The target chain ends in an aspartate that directly follows another, so the site has a strongly negative tail. That tail belongs to a KTSC domain-containing protein from Alphaproteobacteria, and the sequence shown may be only one domain of it.

Target sequence: MKKTLFAVFALSLVAFDAHAISRHDIAGMSCSHVQGIVRAEGAAILRYPSPRNPSLTLYDRFVAHGGYCQIDEEAVAFFVPTADTASCAVLKCQPRIFQPFGDD

The binder was an antibody Fv, a heavy chain (H:) paired with a light chain (L:).

Starting binder sequence: VH: EVQLVQSGGGLVKPGGSLRLSCAASGITLSSYRMSWVRQAPGKGLEWVSVIRSSGSTKYADSVKGRFTISRDNSKNTLYLQMNSLRAEDTAVYYCARALTRRVSTNNLGYWGQGTLVTVSS VL: DIQMTQSPSSLSASVGDRVTITCRASQSIGGYLNWYQQKPGKAPKLLIYAASLLQSGVPSRFSGSGSETEFTLTISSLHPDDFATYYCQQSDSGLPTTFGQGTKVEIK

Folding the sequences together gives this model.
């Protein structure tokens, strides 16, 4: 009984992984090219050098619009470095949170 | 649908007071950054004041000490209390709402229709 | 405060023209720049935020570019509805917001 339920869940996870998100190194791309990739794919993982420490590679999931976010999230502008600008605007999903304690 | 409906403008003598109102529908105001922006006749846009989701406030130097921004969550309404009015305060006053919640930007996505305040002898 | 300087202050153009308006910040603002359109007797309307992101419902003939201290708004092919005054805005919430002085786009 327990093994059968585990196998059903495992098959569901494998099927979900078949739609894995694409990953892109963006340091050599223009901002418009990066934005075009995210727009065309709906969601993409972008890898870029940390602006604070260029020897570190950062990565995160970026989205074409809020429809690619979970219901408790909103799409927010975030800036990534590209070949032609340090401040290429892309959208990132972030939790909707109320911040009564500080600056927005 | 978000709507910002403004009221409370008019003609007032120097040294007088007015309270502007901005009533919102379609959302609660308490979760958004709200701003007042004014425009003197034939001039550009000038930021006046902001109230944050936290309730904290800031003012342009030209109005500090004379104007007070506030929000009444039960009425879903933003206010600007203007005291000690001067001729240079003559402008159309707009209320504006941030595009999204909790964003560290002043993206003024929604605007009221504007309210004329005229300060003259 | 960060000073925002637009150029030109006004321009005349014909329907179908490509129009470019520039905005310069007195110090770097990263990508924290918005563009607004305002018609006479109307409230401003947000066109572009984060320097290059188009607000919902804004026609694709509008585009924004630039970062740090120099930014541009481009209208690729001017429509009759585009004759208006355009304002840039420094939008970093950690600073008092400031607007450029405006650029009036008039029919030639």

Residues were numbered sequentially along each chain, not by an antibody scheme, and those without a prefix belong to the target. Every structure and every change in binding described here was computed by a model; none was measured.

In the starting model, H:Arg33 formed salt bridges with Asp103 and Asp104, the acidic tail, and H:Arg52 lay against both. H:Thr100 packed on Glu74. The light chain covered a more hydrophobic patch: L:Tyr32 and L:Ala50 met Phe79, and L:Leu53 sat on Ala89 and Leu91. L:Ser52 hydrogen-bonded to Gln35 and L:Ser67 to Thr85. This design was the first baseline.

The first mutant combined two neighboring CDR-L1 mutations, L:Gly31 to Phe and L:Tyr32 to Ser. Gly31 had only brushed Phe79 and Ser87, while Tyr32 packed on Phe79. The pair was expected to reduce affinity greatly, so the baseline stood. The model settled on no reliable placement, leaving no new contacts to read. Losing one aromatic ring while adding another next door may have disturbed the fit around Phe79.

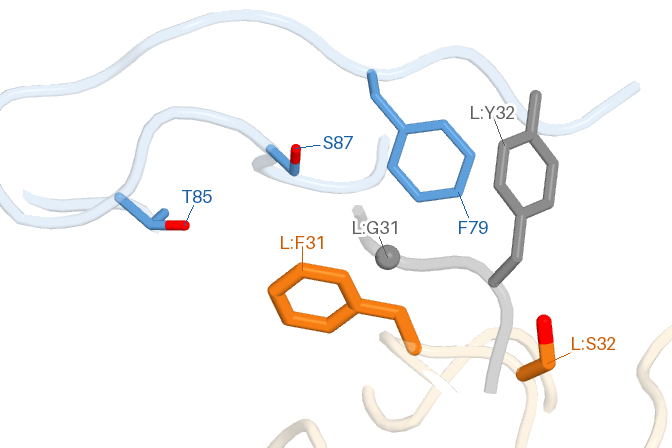
L:Gly31 to Phe and L:Tyr32 to Ser near Phe79, Thr85 and Ser87, with old side chains in gray, new ones in orange and target residues in blue. Dashes in these pictures mark polar contacts in a single prediction; the text follows the consensus of the predictions, so the two can differ.

The next mutant carried H:Ser53 to Thr in CDR-H2 and L:Ser52 to Gly in CDR-L2. Ser53 had touched Phe98, Gln99 and Asp104 lightly; the Ser52 side chain hydrogen-bonded to Gln35. Together they were expected to reduce affinity, and the baseline was kept. Thr53 packed on Asp103 and hydrogen-bonded to it through its backbone, and Gly52 reached Gln35 through its own backbone. But the binder shifted, and L:Tyr32 and L:Ala50 both left Phe79, a loss that may have outweighed the gains.

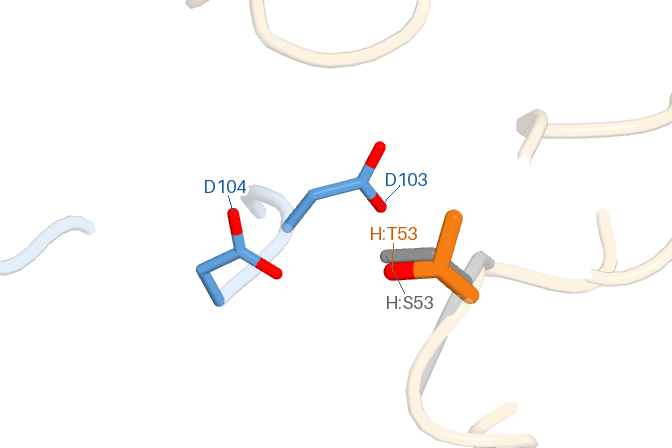
H:Ser53 to Thr near Asp103 and Asp104, with the old binder laid onto the new pose.

H:Ser31 to Asn, in CDR-H1, was then joined with L:Gly30 to Tyr, in CDR-L1. Ser31 had grazed Phe98, and Gly30 had grazed Ser87. This mutant, too, was expected to reduce affinity, and the baseline did not change. Asn31 packed on Phe98, Tyr30 did no more than Gly30 had, and H:Arg101 lost its packing on Arg96. These contacts do not clearly explain the result.

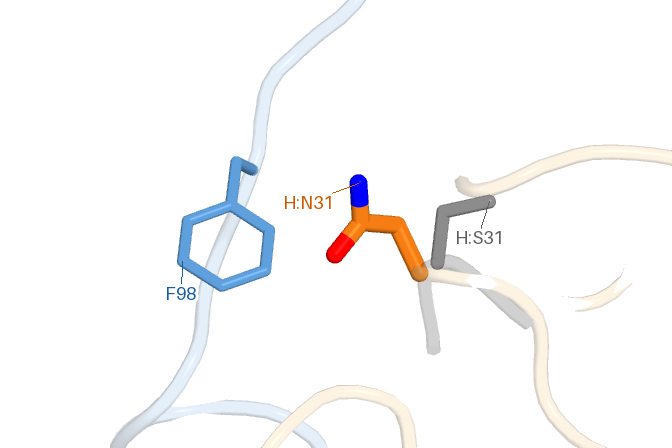
H:Ser31 to Asn beside Phe98.

Another mutant paired H:Ser53 to Asp with H:Arg101 to Thr, in CDR-H3. Ser53 made the same light contacts as before, while Arg101 lay against Arg96, one positive charge close to another. The pair was expected to enhance affinity, and both mutations entered the baseline. Thr101 hydrogen-bonded to Glu74 through both backbone and side chain, and its side chain also bonded to the backbone of Ile97. The binder shifted, H:Arg102 gained a side-chain bond to the backbone of Pro95, and H:Arg33 lost its salt bridge with Asp103. Relief of the Arg101–Arg96 repulsion probably helped, though Asp53 came along with it.

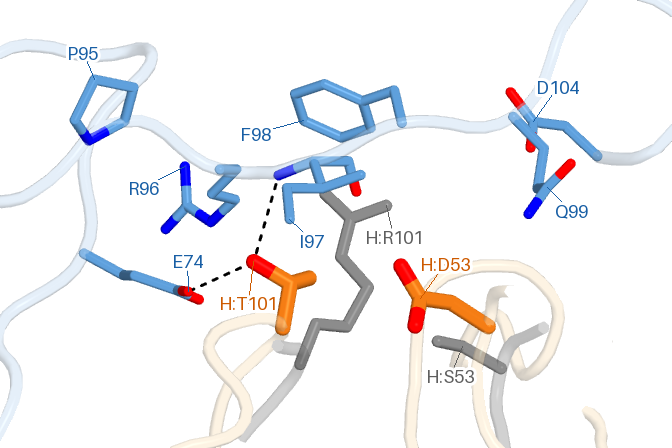
H:Arg101 to Thr and H:Ser53 to Asp, with Glu74, Pro95, Arg96, Ile97, Phe98, Gln99 and Asp104.

On the light chain, L:Tyr49 to Leu was combined with L:Leu53 to Met. Tyr49, a framework residue, packed on Ala77; Leu53 packed on Ala89 and Leu91. The mutant was expected to reduce affinity greatly, and the baseline stayed put. With no trustworthy pose, the new contacts are unknown. Leucine has no aromatic ring to replace tyrosine's, which may have mattered.

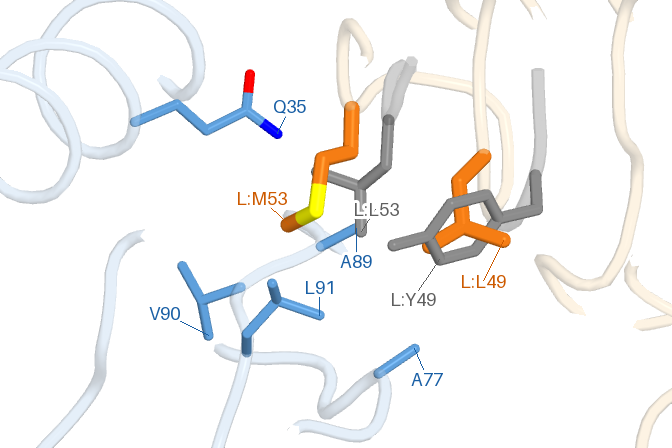
L:Leu53 to Met and L:Tyr49 to Leu, with Gln35, Ala77, Ala89, Val90 and Leu91.

Two CDR-L2 mutations followed: L:Ala50 to Phe and L:Leu53 to Ile. Ala50 had packed on Phe79, and Leu53 on Ala89 and Leu91. A large reduction in affinity was expected, and neither mutation was kept. Again the modelled placement was too uncertain to interpret. Phenylalanine is much larger than alanine and may not have fitted in a space already in close contact.

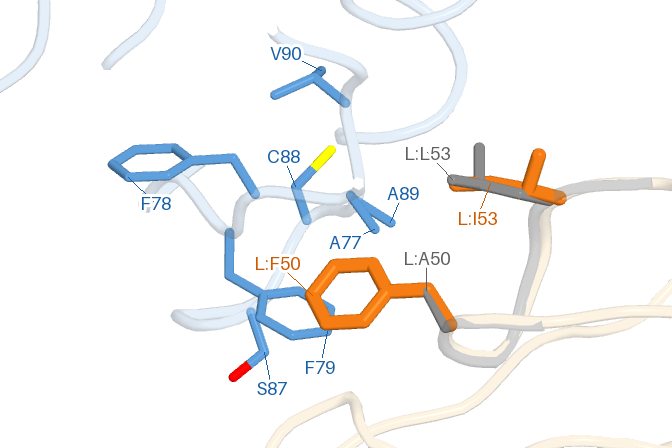
L:Leu53 to Ile and L:Ala50 to Phe, laid onto the earlier design's pose, with Ala77, Phe78, Phe79, Ser87, Cys88, Ala89 and Val90.

H:Thr101 to Val came next, with L:Tyr32 to Gln. Thr101 held its hydrogen bonds to Glu74 and Ile97; Tyr32 packed on Phe79. The mutant was expected to reduce affinity, so the baseline remained. Val101 kept the backbone bond to Glu74 and packed on Arg96, but valine has no hydroxyl, and the side-chain bonds disappeared. That is a likely contributor, although the binder also shifted. Gln32 still packed on Phe79.

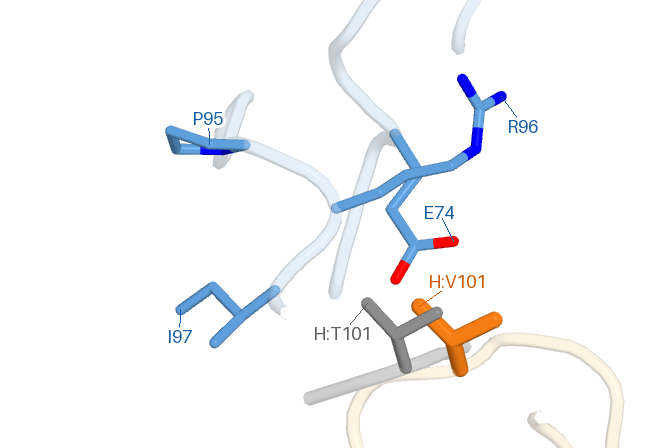
H:Thr101 to Val, with Glu74, Pro95, Arg96 and Ile97.

A further mutant joined H:Ser31 to Ala with L:Leu53 to Tyr. In this baseline the Ser31 side chain hydrogen-bonded to the backbone of Ile97, and Leu53 still packed on Ala89 and Leu91. The two together were expected to reduce affinity greatly, and the baseline was unchanged. No dependable pose emerged. Tyrosine, bulkier and more polar than leucine, may have been a poor match for that hydrophobic patch.

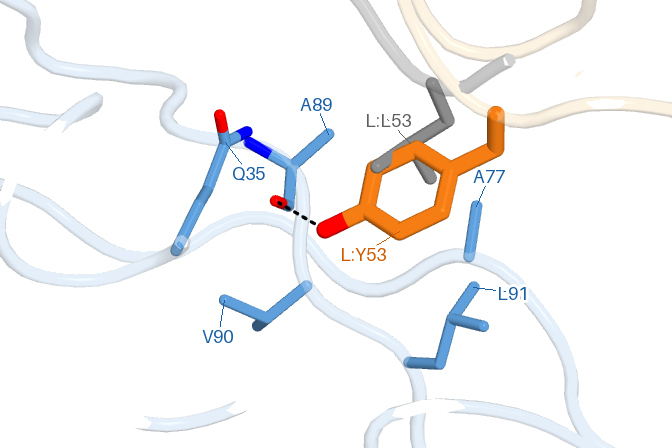
L:Leu53 to Tyr, with Gln35, Ala77, Ala89, Val90 and Leu91.

In the heavy chain, H:Tyr32 to Glu was paired with H:Arg102 to Ser. Tyr32 only skimmed Glu74. Arg102, in CDR-H3, was busier: it packed on Val76, Gln94 and Ile97, bonded to Glu74 through its backbone, and reached Gln94 and the backbone of Pro95 with its side chain. The mutant was expected to reduce affinity, and the baseline held. Neither new residue kept a steady contact, and H:Thr101 lost its bond to Ile97 as the binder moved. Serine is probably too short to do arginine's work.

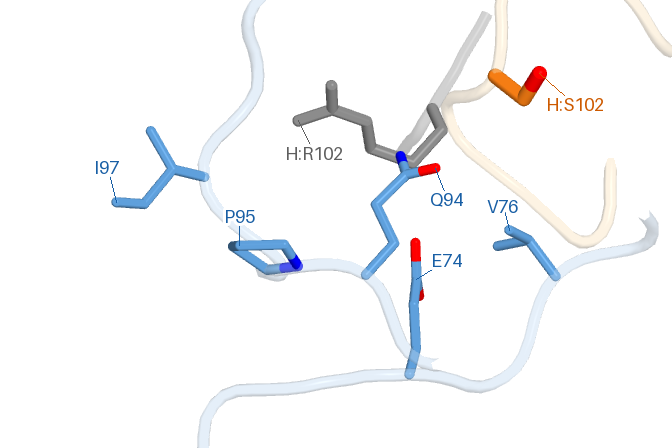
H:Arg102 to Ser, with Glu74, Val76, Gln94, Pro95 and Ile97.

The same arginine was changed again, H:Arg102 to Trp, alongside L:Tyr32 to Glu. Arg102 had the contacts just described, and Tyr32 packed on Phe79. This pair was also expected to reduce affinity, leaving the baseline as it was. Trp102 kept the backbone bond to Glu74 and packed on Val76 and Gln94, but the side-chain hydrogen bonds were gone, which may be why its bulk did not compensate. Glu32 still packed on Phe79.

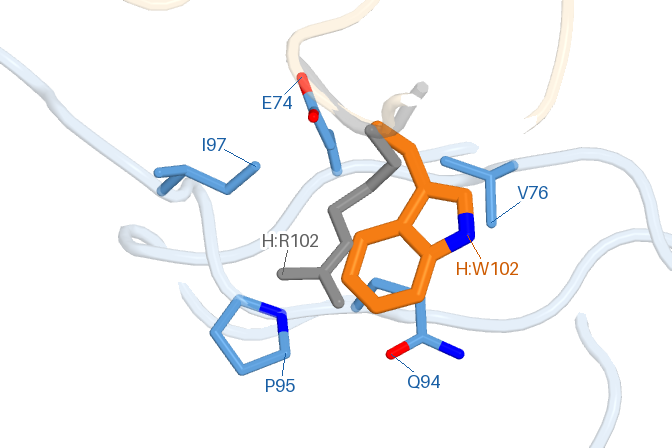
H:Arg102 to Trp, with Glu74, Val76, Gln94, Pro95 and Ile97.

H:Asp53 to Ser, which restored the original residue, was made with L:Gly94 to Lys in CDR-L3. Asp53 had lightly touched Ile97 and Gln99; Gly94 had no steady contact. The mutant was expected to enhance affinity, and both mutations joined the baseline. Ser53 merely brushed Pro100 and Lys94 touched nothing steadily, yet H:Arg52 now packed on Asp104 and formed a salt bridge with it. Removing a negative charge near the acidic tail may have helped, but Lys94 cannot be ruled out.

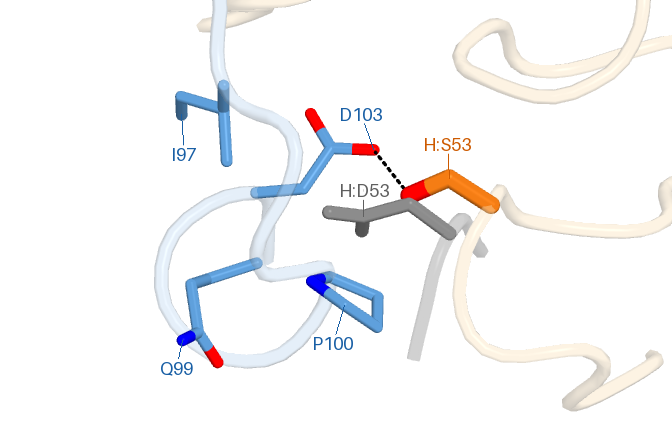
H:Asp53 to Ser, with Ile97, Gln99, Pro100 and Asp103.

Next, H:Ser54 to Trp was combined with H:Thr101 to His. Ser54 had skimmed Pro100, while Thr101 hydrogen-bonded to Glu74 and to the backbone of Ile97. The mutant was expected to reduce affinity, and the baseline persisted. Trp54 packed on Pro100, and His101 kept its bonds to Glu74 and added packing on Phe98. The bond to Ile97 was missing, however, and L:Tyr49 no longer packed on Ala77; either loss could have contributed.

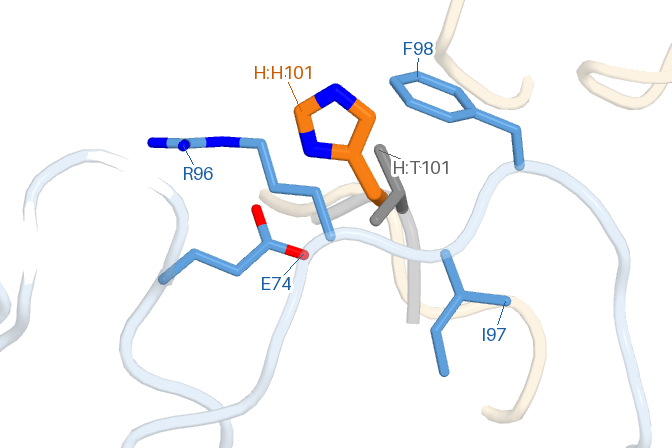
H:Thr101 to His, with Glu74, Arg96, Ile97 and Phe98.

H:Lys58 to Tyr, in CDR-H2, was tested with L:Ser91 to Gly, in CDR-L3. Neither old residue had a steady contact with the target. The pair was expected to enhance affinity, and both were carried forward. Neither new residue touched the target steadily either. The one gain lay elsewhere, a side-chain hydrogen bond from H:Ser31 to the backbone of Gln99, and the contacts do not show how the mutations led to it.

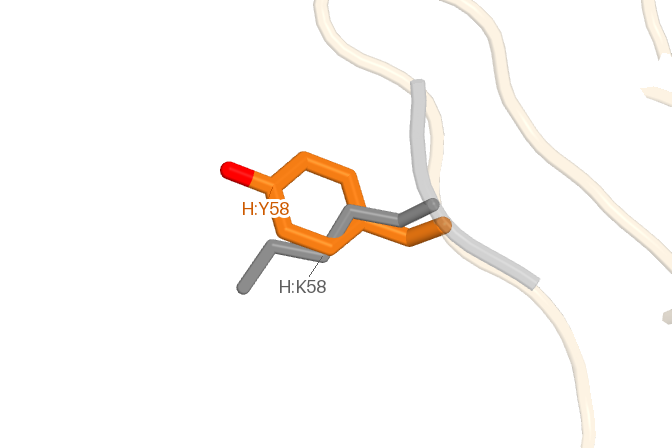
H:Lys58 to Tyr, with no target residue close enough to be drawn.

Two lysines were then introduced, H:Thr105 to Lys and L:Gly31 to Lys. Thr105 had grazed Phe79, and Gly31 had grazed Phe79 and Ser87. The mutant was expected to reduce affinity greatly, and the baseline was retained. The model gave no firm placement. Two long, charged side chains near a hydrophobic phenylalanine are a plausible cause.

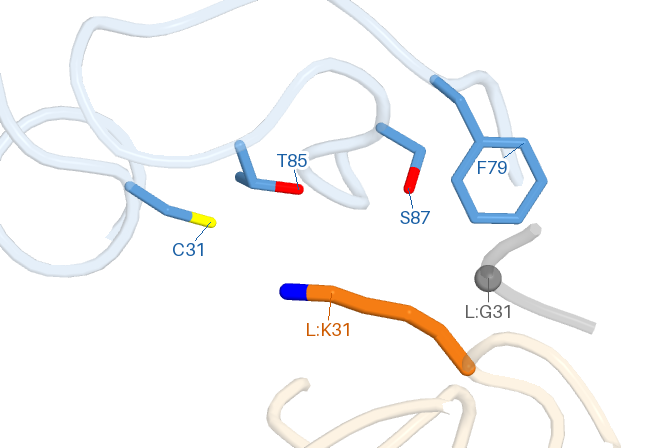
L:Gly31 to Lys, with Cys31, Phe79, Thr85 and Ser87.

In CDR-H2, H:Arg52 to Lys was paired with H:Ser54 to His. Arg52 packed on Asp104, formed a salt bridge with it and hydrogen-bonded to its backbone; Ser54 barely met Gly102. The mutant was expected to leave affinity about the same, and the baseline was not replaced. Lys52 made no steady contact, and H:Arg33 lost its salt bridge with Asp104. His54, though, packed on Phe101 and hydrogen-bonded to Asp103, which may have offset those losses.

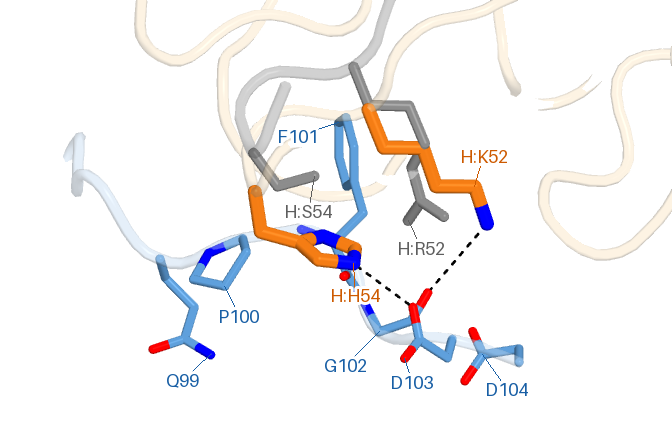
H:Ser54 to His and H:Arg52 to Lys, with Gln99, Pro100, Phe101, Gly102, Asp103 and Asp104.

H:Arg102 to Gly was joined with L:Tyr49 to Phe. Arg102 packed on Gln94, Pro95 and Ile97 and bonded to Glu74 and Pro95; Tyr49 packed on Ala77 and Leu91. The pair was expected to reduce affinity greatly, and the baseline survived. Gly102 only grazed Glu74 and Ile97, as might be expected without a side chain. Phe49 kept Leu91 but not Ala77, and H:Arg33 lost its salt bridge with Asp104.

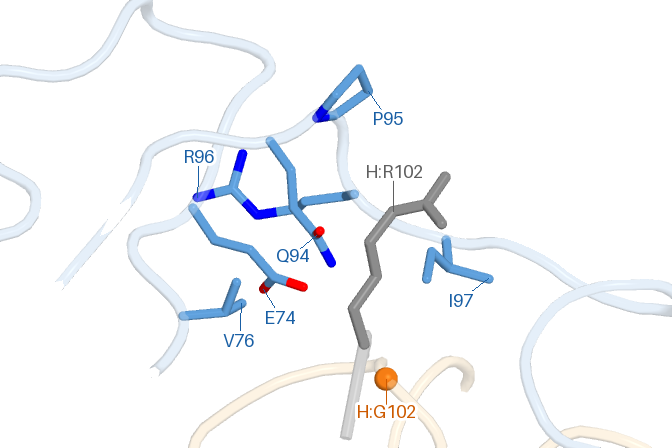
H:Arg102 to Gly, with Glu74, Val76, Gln94, Pro95, Arg96 and Ile97.

A further mutant held H:Ser31 to Pro and L:Tyr32 to Phe. Ser31 packed on Ile97, and its side chain hydrogen-bonded to the backbones of Ile97 and Gln99; Tyr32 packed on Phe79. Affinity was expected to be essentially unchanged, and the baseline was left alone. Pro31 just brushed Ile97, and H:Arg52 lost its bond to the backbone of Asp104. Phe32 still packed on Phe79, perhaps because it preserved the aromatic ring.

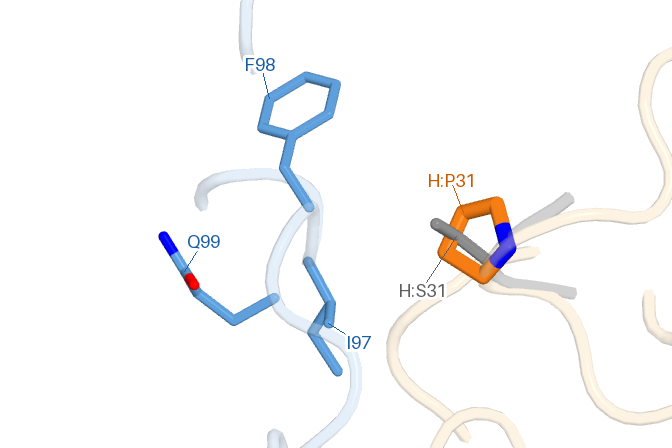
H:Ser31 to Pro, with Ile97, Phe98 and Gln99.

H:Arg33 to Gly was made together with H:Thr101 to Asp. Arg33 packed on Asp104 and formed a salt bridge with it, and Thr101 hydrogen-bonded to Glu74 and to the backbone of Ile97. The mutant was expected to reduce affinity greatly, and the baseline stood. Gly33 had no steady contact, and Asp101 placed a negative charge close to that of Glu74. H:Arg102 formed a salt bridge with Glu74, but losing one charge attraction and adding a repulsion probably cost more.

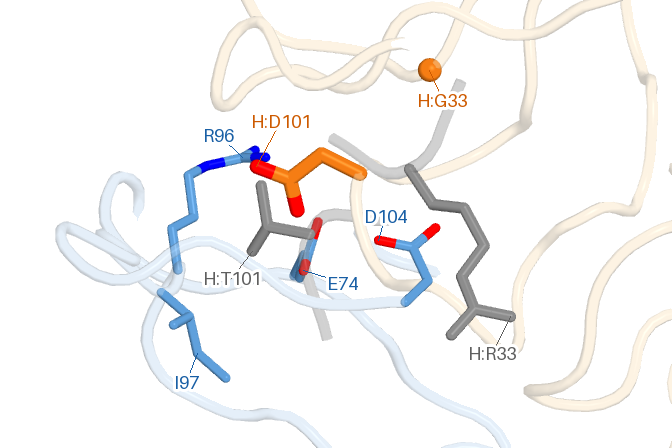
H:Thr101 to Asp and H:Arg33 to Gly, with Glu74, Arg96, Ile97 and Asp104.

That was the last mutant. The overall best was the baseline set by H:Lys58 to Tyr with L:Ser91 to Gly, which also carried H:Arg101 to Thr and L:Gly94 to Lys. H:Ser53 was back to its original identity. Compared with the starting design, it was expected to enhance affinity greatly, and its modelled interface was confident.

Final binder sequence: VH: EVQLVQSGGGLVKPGGSLRLSCAASGITLSSYRMSWVRQAPGKGLEWVSVIRSSGSTYYADSVKGRFTISRDNSKNTLYLQMNSLRAEDTAVYYCARALTTRVSTNNLGYWGQGTLVTVSS VL: DIQMTQSPSSLSASVGDRVTITCRASQSIGGYLNWYQQKPGKAPKLLIYAASLLQSGVPSRFSGSGSETEFTLTISSLHPDDFATYYCQQGDSKLPTTFGQGTKVEIK

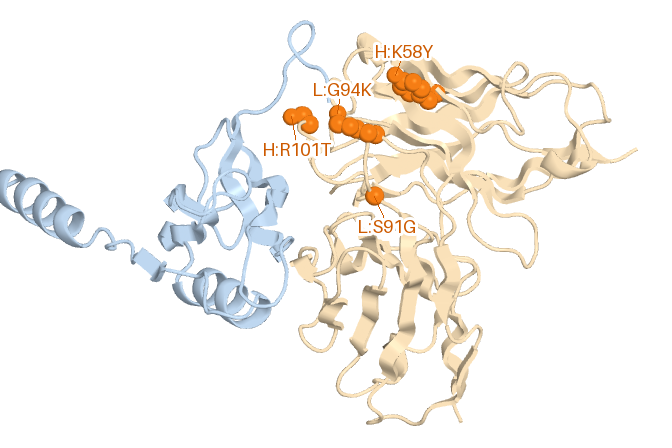
The whole final complex, with the target in pale blue, the binder in pale orange and the side chains that differ from the start as orange spheres.

Overall, the predictions favor a binder that matches three different surfaces. The acidic tail, Asp103 and Asp104, calls for positive charge, supplied by H:Arg33 and H:Arg52. Losing Arg33 coincided with a large predicted drop, but Arg52 to Lys was tolerated alongside H:Ser54 to His. At H:53, small, neutral serine looked safer than threonine or aspartate.

The strand edge around Glu74, Pro95 and Ile97 favors a small side chain with a hydroxyl at H:101: threonine was in the better mutant, while valine, histidine and aspartate all appeared in worse ones. Arginine at H:102 looked hard to replace, since serine, tryptophan and glycine each came with a loss.

The hydrophobic patch, Ala77, Phe79, Ala89 and Leu91, favors a close light-chain fit: an aromatic at L:32, tyrosine at L:49, alanine at L:50 and leucine at L:53. Bulk at L:Gly31 is best avoided. Because every mutant changed two residues, these preferences remain tentative, and H:Ser31 is less clear still: proline came with no change, but asparagine and alanine with losses. The gains that came with L:Gly94 to Lys, H:Lys58 to Tyr and L:Ser91 to Gly have no direct contact to explain them.